A minibinder against an archaeal leucine-rich repeat protein

The target, a leucine-rich repeat domain-containing protein from a Candidatus Pacearchaeota archaeon: MDIRKTPAKSVESLHPISDETRAIILREIGKDYQYAYQLPKVLDLSCTNLVDVSALGGVKILWLNGCTKVTDVSALGYVETLDLRGCTKITDVSALGGVKYLDLDGCTGIIDVSTLGGVEWLSLEGCTGITDVSMLGDVKDLWLSGCTGITDFSMVPQASRD

The starting binder, 80 residues long: MSYLEKYSEKERKKIKTDMLQHLEDGGSIDSLSEKEKEDYINFYLEAKEAYEKGLFKELGPYRLVPAHLEKLDKLFFGKN

Here is the predicted structure of the unmutated complex.
């Protein structure tokens, strides 16, 4: 029945998928995943108890919003569209400067966003730990509502702050 | 969104991810079944309307970023 699913035959260097991560993926996308040898380009693992995302760096469009146990996102720097809303345990986003569409709303543990100036669409709404956004002046779509730690918005006149 | 209300949350997630996967695979509208066309087009139109009304952030887990909306517009209507 599933003609869209052909086992991929490839030799590739992927980060090993942990048993816990694989179980979550099987639950969320089910039978379709069990016949594939590689992760899909588009993957929604939102609101799961996922911890280890180190094997997900090859996904192109990835939802991890509400995955409140995720801490280390250093493997996700090549993801094109990355949703990390509400991942409150994330503190280091220095690897994410190459992401094109990055949603970090409610990531209250983030302080340093100096590497994110190349992001095209960036939302940091509710990131109360951020104080310096002076490097984000070239971000085309920038959302800073609720960033109560910022006092100087002069370098980001394009930002939506309301 | 009235059209998608007939689907469960898991089914809505699957429609979203299948639609975007088709786009990322370079798929054409002509290769979609009639059911896929109906589901995808209505998902896209509801998301586009919400974005145009400034309700983009209220879509929750079904949120499409503007770049996805632009690509889907080109897929369904052939222009940007």
């Amino acid at each position: 029945m599933d003609i869209r699913k052909t086992p991929a035959k490839s030799v590739e260097s992927l980060h090993p998928i942990s048993d816990e991560t694989r179980a979550i993926i099987l639950r969320e996308i089910g039978k379709d995943y069990q016949y594939a040898y590689q992760l899909p380009k588009v993957l929604d693992l939102s609101c799961t108890n996922l911890v280890d995302v180190s094997a997900l760096g090859g996904v192109k469009i990835l939802w991890l919003n509400g995955c409140t146990k995720v801490t280390d996102v250093s493997a996700l720097g090549y993801v094109e569209t990355l949703d990390l809303r509400g991942c409150t345990k994330i503190t280091d986003v220095s690897a994410l400067g190459g992401v094109k569409y990055l949603d970090l709303d409610g990531c209250t543990g983030i302080i340093d966003v100096s590497t994110l100036g190349g992001v095209e669409w960036l939302s940091l709404e509710g990131c109360t730990g951020i104080t310096d956004v002076s490097m984000l002046g070239d971000v085309k779509d920038l959302w800073l509502s609720g960033c109560t730690g910022i006092t100087d918005f002069s370098m980001v006149p394009q930002a939506s702050r309301d | 969104m009235s059209y998608l209300e007939k689907y469960s949350e898991k089914e809505r997630k699957k429609i979203k991810t299948d639609m975007l996967q088709h786009l990322e695979d370079g798929g054409s509208i002509d290769s979609l079944s009639e059911k896929e066309k109906e589901d995808y087009i209505n998902f896209y139109l509801e998301a586009k309307e919400a974005y145009e009304k400034g309700l983009f952030k209220e879509l929750g887990p079904y949120r499409l970023v503007p770049a996805h909306l632009e690509k889907l517009d080109k897929l369904f209507f052939g222009k940007n």

The binder's first helix lay over the target's Val42, Asp44, Ile61 and Trp63, while a loop and its third helix reached the target's Thr81, Arg85, Tyr101, Asp103 and Trp121. All structures and binding outcomes here were computed, and none was measured in an assay. Each mutant was compared with the parent sequence, meaning the best design up to that point. Residues belong to the binder unless assigned to the target.

1. Following Thr17→Leu, the target was predicted to be bound less well than by the parent sequence. Threonine had rested on the target's Val42, whereas leucine lay against its Asp44 and Trp63, and Lys13 and Lys14 lost polar contacts. The longer side chain may have unsettled the first helix, and it was dropped.

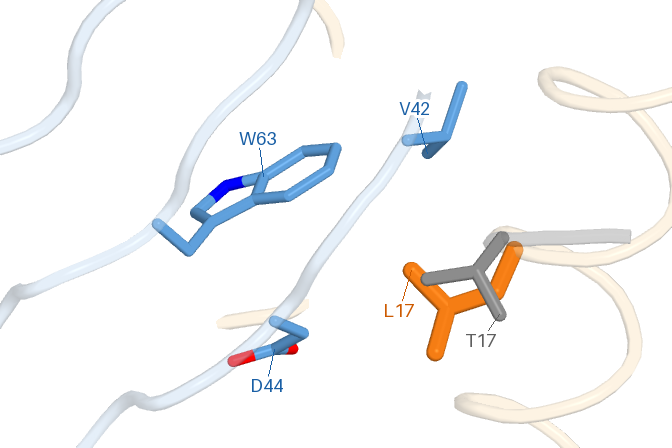
Thr17→Leu beside the target's Val42, Asp44 and Trp63, with the old side chain gray, the new one orange and target residues blue. Each close-up shows one of several predicted models, with close polar atoms joined by dashes; the description keeps to bonds found in a majority of the models.

2. Summary for Lys16→Asn, Leu20→Thr, Glu24→Asp and Arg63→His: a large predicted setback. Asn16 lost the salt bridge to the target's Asp44, and His63 the one to its Asp103. Thr20 and Asp24 kept some contacts. The lost charge pairs were plausible causes, though no edit could be singled out, and none was kept.

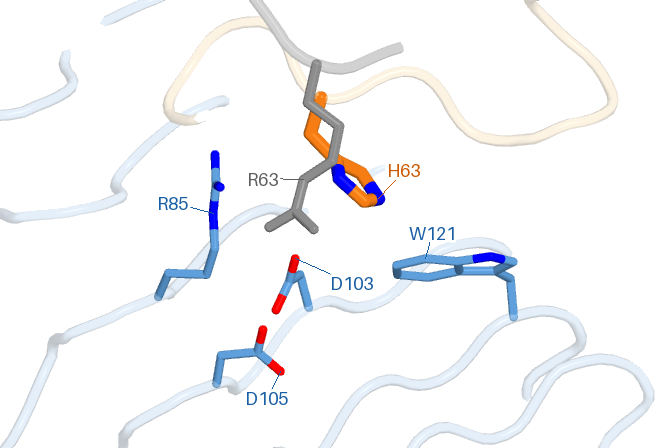
Arg63→His with the target's Arg85, Asp103, Asp105 and Trp121.

3. Following Lys13→Arg, Thr17→Val, Gly60→Ser and Pro in place of Val65 (Val65→Pro), the modelled complex showed improved binding. Arg13 formed a salt bridge with the target's Asp44 and kept the hydrogen bond to its Ser46. Val17 stayed on the target's Val42, Pro65 added its Thr81, and Ser60 only grazed its Arg85. Credit could not be divided, and all four edits entered the parent sequence.

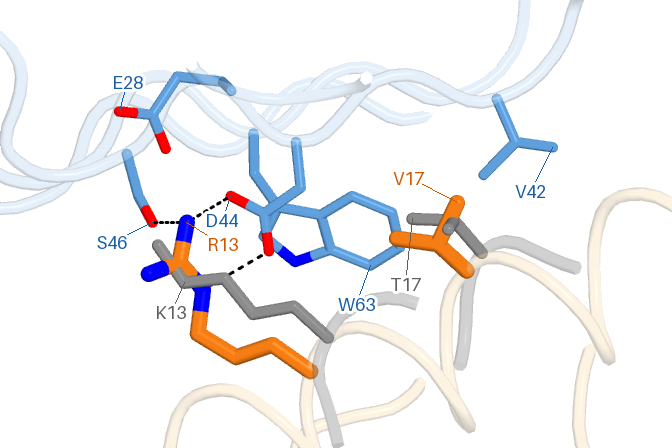
Lys13→Arg and Thr17→Val with the target's Glu28, Val42, Asp44, Ser46 and Trp63.

4. With Arg13→Phe, predicted affinity fell steeply, and the edit was rejected. The binder could not be placed reliably, so new contacts were unknown. A phenyl ring offers neither a charge for the target's Asp44 nor a hydrogen bond for its Ser46, which probably mattered.

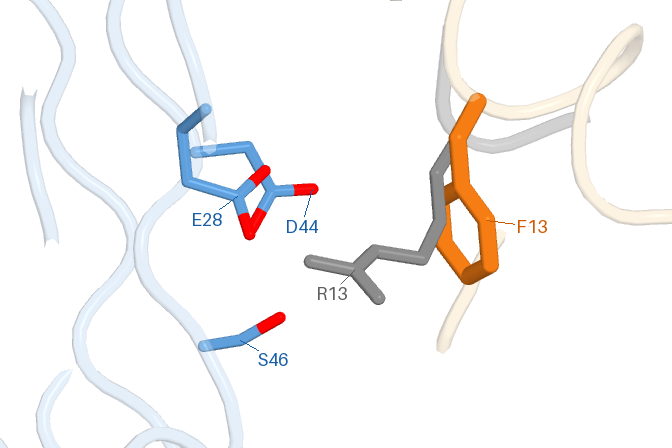
Arg13→Phe near the target's Glu28, Asp44 and Ser46.

5. My read on Lys16→Asp, Glu24→Gln, Pro66→Leu and His68→Gly was a probable large loss in predicted affinity. Again no trustworthy pose emerged. The edits removed the charges paired with the target's Asp44 and Lys60 and replaced the rings resting on its Trp121, Ile61 and Thr81. Any could have contributed, and the parent sequence stood.

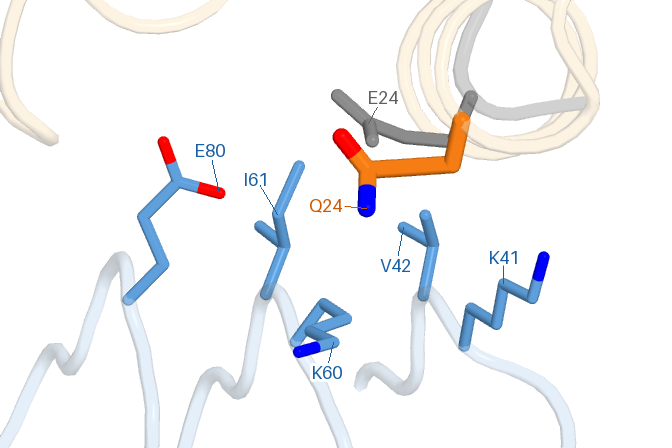
Glu24→Gln with the target's Lys41, Val42, Lys60, Ile61 and Glu80.

6. The predicted outcome of Leu64→Met for target engagement was essentially no change. This loop leucine had only brushed the target's Trp63, and methionine made no lasting contact, so little seemed at stake. Leucine stayed.

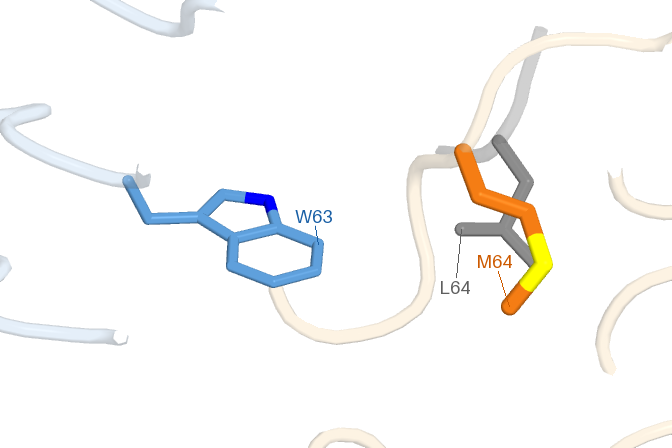
Leu64→Met beside the target's Trp63.

7. Following Lys16→Ile, the target was expected to be held less tightly. Isoleucine still lay on the target's Trp63 but could not pair with its Asp44. Contacts gained by Leu20 and Lys57 apparently did not compensate, and lysine was retained.

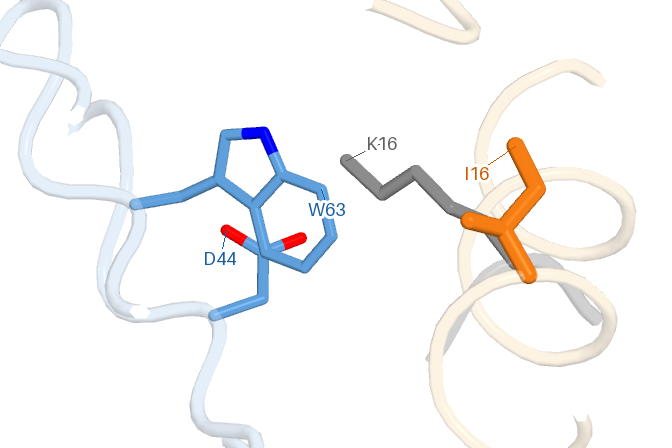
Lys16→Ile with the target's Asp44 and Trp63.

8. Summary for Lys16→Tyr and Tyr51→Leu: a major computed setback. Tyr16 touched the target's Trp63 without the salt bridge, and the third helix lost contacts with the target's Thr81, Tyr101 and Trp121. Position 51, in the second helix, had no stable target contact either way, though it might have supported the fold. Both edits were discarded.

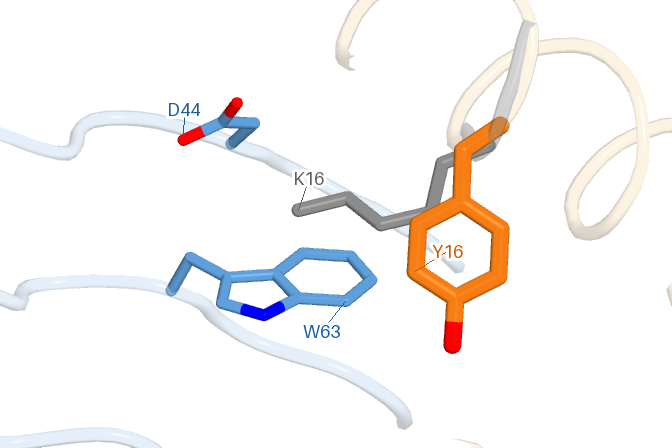
Lys16→Tyr with the target's Asp44 and Trp63.

9. Following Asp25→His and Lys57→Phe, the complex showed about the same predicted binding. His25 gave up the salt bridge to the target's Lys41, while Phe57 settled on its Gly126, where lysine had made only glancing contacts. Either both edits mattered little or they offset each other. Neither was adopted.

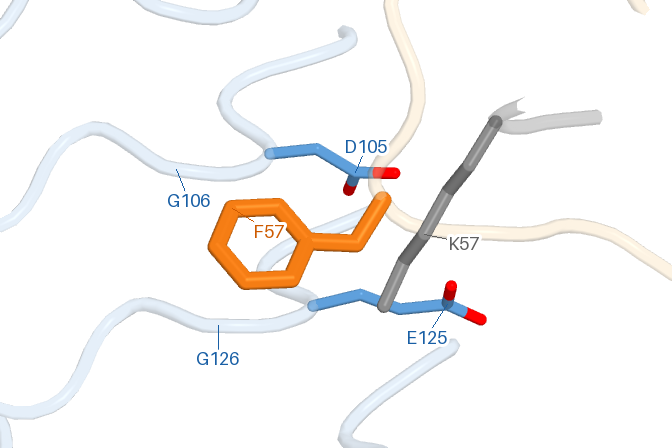
Lys57→Phe near the target's Asp105, Gly106, Glu125 and Gly126, with the old binder laid onto the new pose.

10. With Leu20→Phe, Gln21→Glu, Pro65→Ile and His68→Phe, computed affinity fell. Phe20 added the target's Ile61, and Ile65 traded its Thr81 for its Trp121. Glu21 lost hydrogen bonds to the target's backbone, and Phe68 lost the one to its Thr81. Those losses may have outweighed the packing, and the set was rejected.

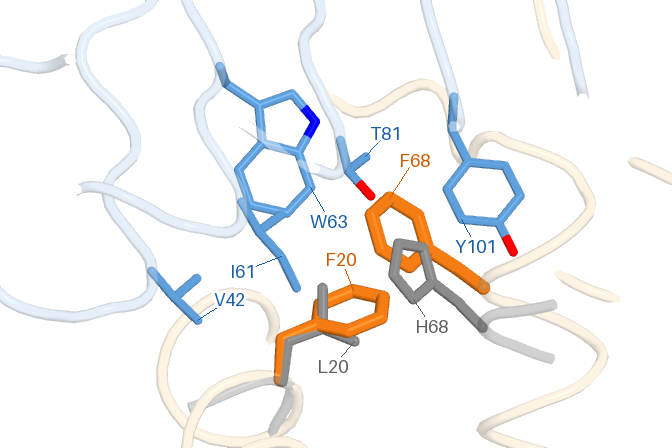
Leu20→Phe and His68→Phe with the target's Val42, Ile61, Trp63, Thr81 and Tyr101.

11. My read on Lys16→His was a likely loss in modelled affinity, so lysine stayed. Histidine, shorter and mostly uncharged, kept the target's Trp63 but missed the salt bridge to its Asp44. Arg13 also let go of the target's Ser46. As with isoleucine, packing alone seemed insufficient here.

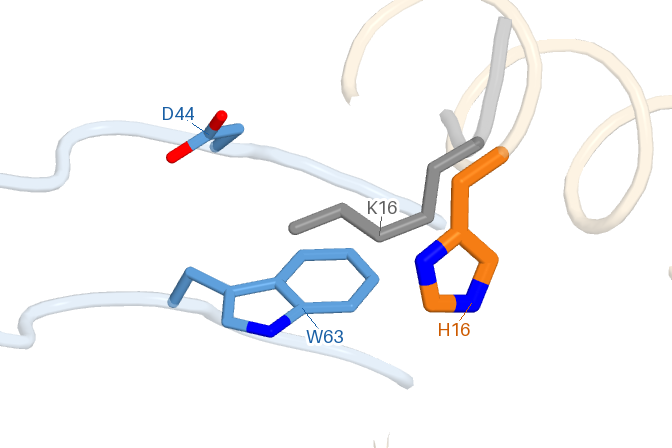
Lys16→His with the target's Asp44 and Trp63.

12. The outcome of Lys57→Glu and Pro65→Val for target engagement was a predicted improvement, and both were carried forward. The restored Val65 lay against the target's Tyr101 and Trp121, whereas proline had touched its Thr81 and Tyr101. Position 57 remained marginal. A better fit to the aromatic pair was plausible, but the edits were not tested separately.

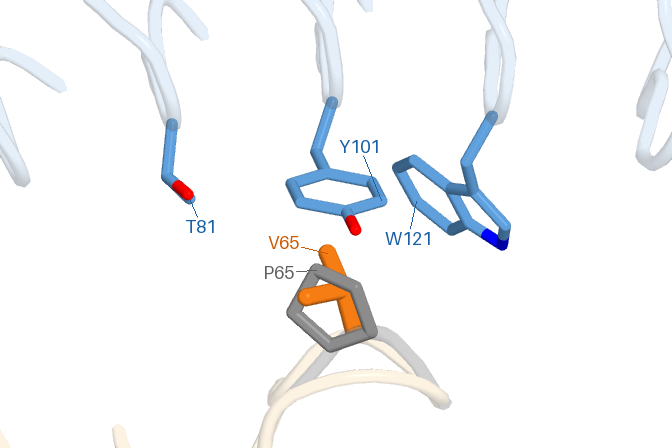
Pro65→Val with the target's Thr81, Tyr101 and Trp121.

13. Following Leu20→Phe, the target was predicted to be bound more tightly, and this mutant became the parent sequence. Leucine had covered the target's Val42 and Trp63, and the ring also reached its Ile61. Fuller coverage of this hydrophobic patch apparently outweighed Gln21 losing contact with the target's Val42. In mutant 10, the accompanying edits had probably masked this benefit.

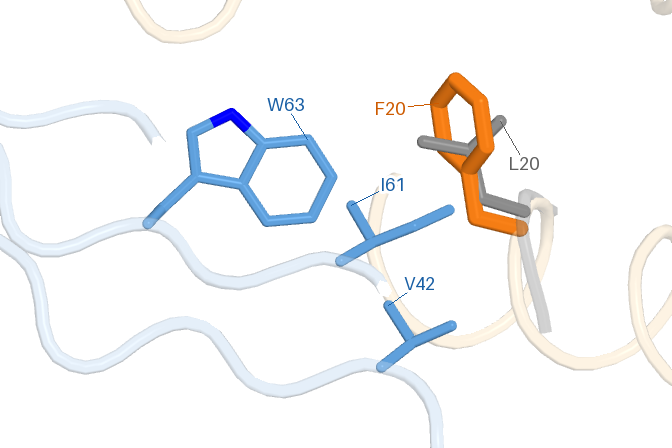
Leu20→Phe with the target's Val42, Ile61 and Trp63.

14. Summary for Lys10→Glu, Phe20→Leu, Ser60→Gly and His68→Leu: a severe predicted setback, with nothing retained. Glu10 left the target's Arg27 and Glu28, Leu20 no longer reached its Ile61, and Leu68 lost its Thr81. Gly60 preserved a backbone hydrogen bond to the target's Arg85. Undoing the phenylalanine probably explained only part of the loss.

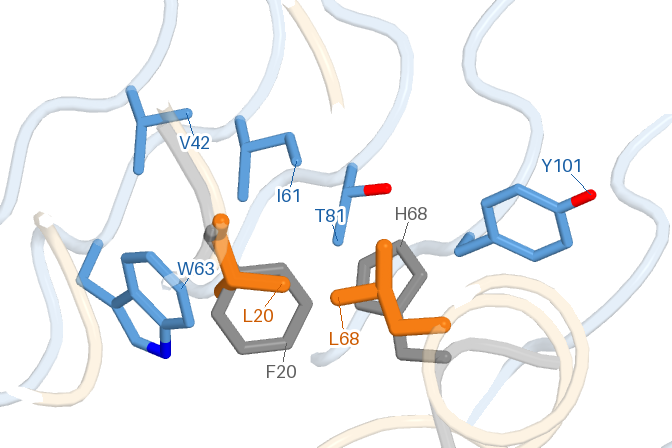
Phe20→Leu and His68→Leu with the target's Val42, Ile61, Trp63, Thr81 and Tyr101.

15. Following Leu59→Asn and Arg63→Ile, the modelled complex showed greatly impaired binding. In the parent sequence, Leu59 lay on the target's Asn65, Gly66 and Arg85, while Arg63 formed salt bridges with its Asp103 and Asp105 and a hydrogen bond with its Ser123. Asn59 moved to the target's Cys47, and Ile63 only skimmed its Trp63. The loop appeared to have lost its anchors, and both edits were dropped.

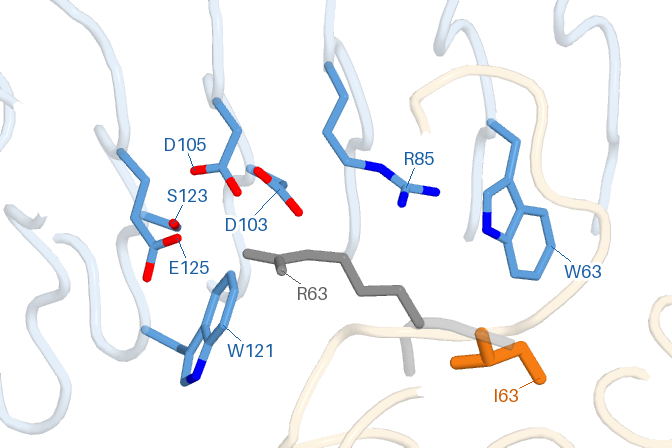
Arg63→Ile with the target's Trp63, Arg85, Asp103, Asp105, Trp121, Ser123 and Glu125.

16. With Leu59→Ile, Leu64→Asn, Pro66→Phe and Ala67→Gln, predicted affinity dropped sharply. Ile59 and Phe66 had no persistent target contacts, and Ser60 lost its hydrogen bond. Asn64 gained a hydrogen bond to the target's Trp63 and Gln67 reached its Trp121, apparently too little to offset a rearranged loop. The parent sequence stood.

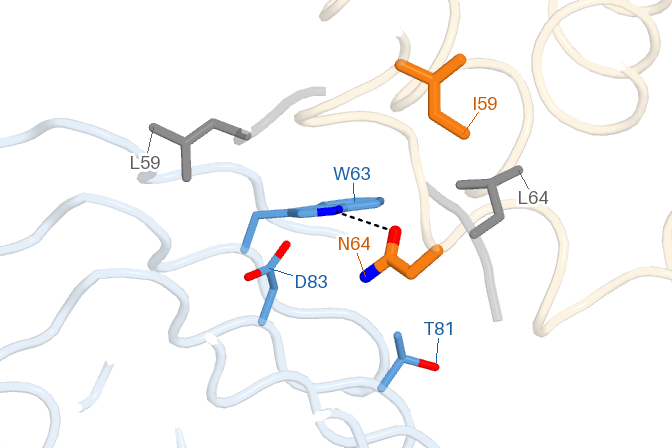
Leu59→Ile and Leu64→Asn near the target's Trp63, Thr81 and Asp83, with the old binder laid onto the new pose.

17. My read on Lys16→Gln and Asp25→Gln was a probable large loss in computed affinity, and neither was kept. The salt bridges to the target's Asp44 and Lys41 both vanished, and Phe20 slipped off its Trp63. Mutants 7, 9 and 11 made position 16 the likelier cause, without proving it.

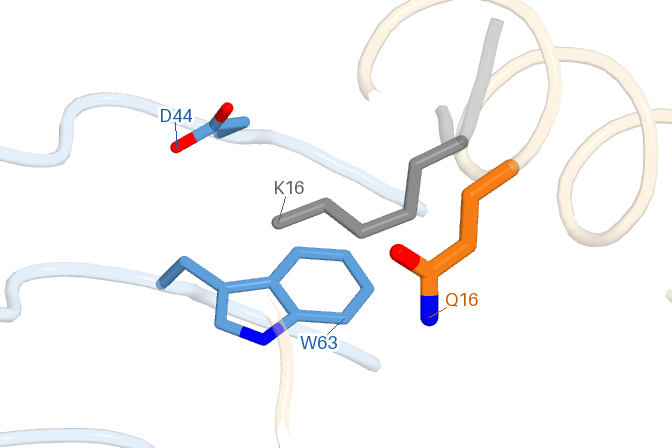
Lys16→Gln with the target's Asp44 and Trp63.

18. The predicted outcome of Arg63→Asp for target engagement was a large loss, so arginine stayed. Aspartate abandoned the target's Asp103, Asp105 and Ser123 and lay near its like-charged Asp44, despite new hydrogen bonds to its Trp63 and Asn65. Leu59 lost packing too. This lone edit suggested that the acidic patch needed a long, positive partner.

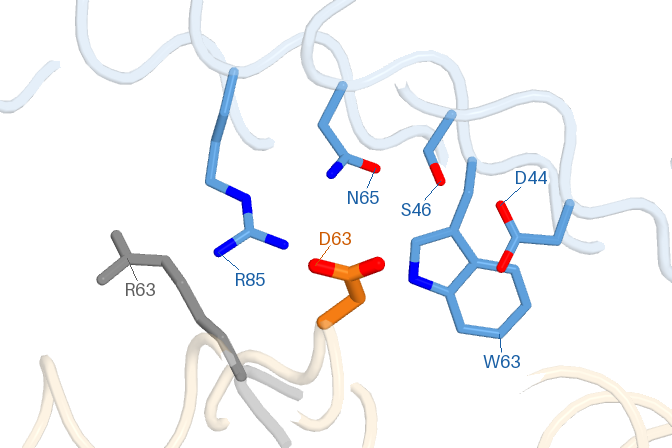
Arg63→Asp with the target's Asp44, Ser46, Trp63, Asn65 and Arg85, with the old binder laid onto the new pose.

The best design overall was mutant 13: MSYLEKYSEKERRKIKVDMFQHLEDGGSIDSLSEKEKEDYINFYLEAKEAYEKGLFEELSPYRLVPAHLEKLDKLFFGKN

It carried Lys13→Arg, Thr17→Val, Leu20→Phe, Lys57→Glu and Gly60→Ser, and was predicted to bind far better than the starting binder, with a confidently modelled interface.

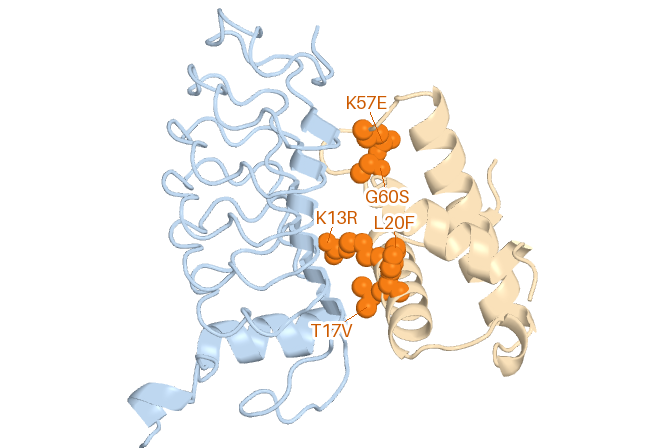
The whole final complex, with the target pale blue, the binder pale orange and side chains that differ from the start as orange spheres.

The predictions favored positive charges facing the target's acidic residues: Lys16 for its Asp44, Arg63 for its Asp103 and Asp105, and Arg13, which finally paired with its Glu28 and lay against its Asp44. They also favored an aromatic Phe20 across the target's Val42, Ile61 and Trp63, with a compact residue at 17. Evidence from combined edits, and therefore less certain, supported Leu59 against the target's Arg85, Val65 and Pro66 on its aromatic residues, and His68 hydrogen-bonded to its Thr81. Positions 25, 57 and 64 seemed more tolerant. The changes to avoid were removing the positive charge at 13, 16 or 63, lengthening residue 17 to leucine, and disturbing the loop's packing.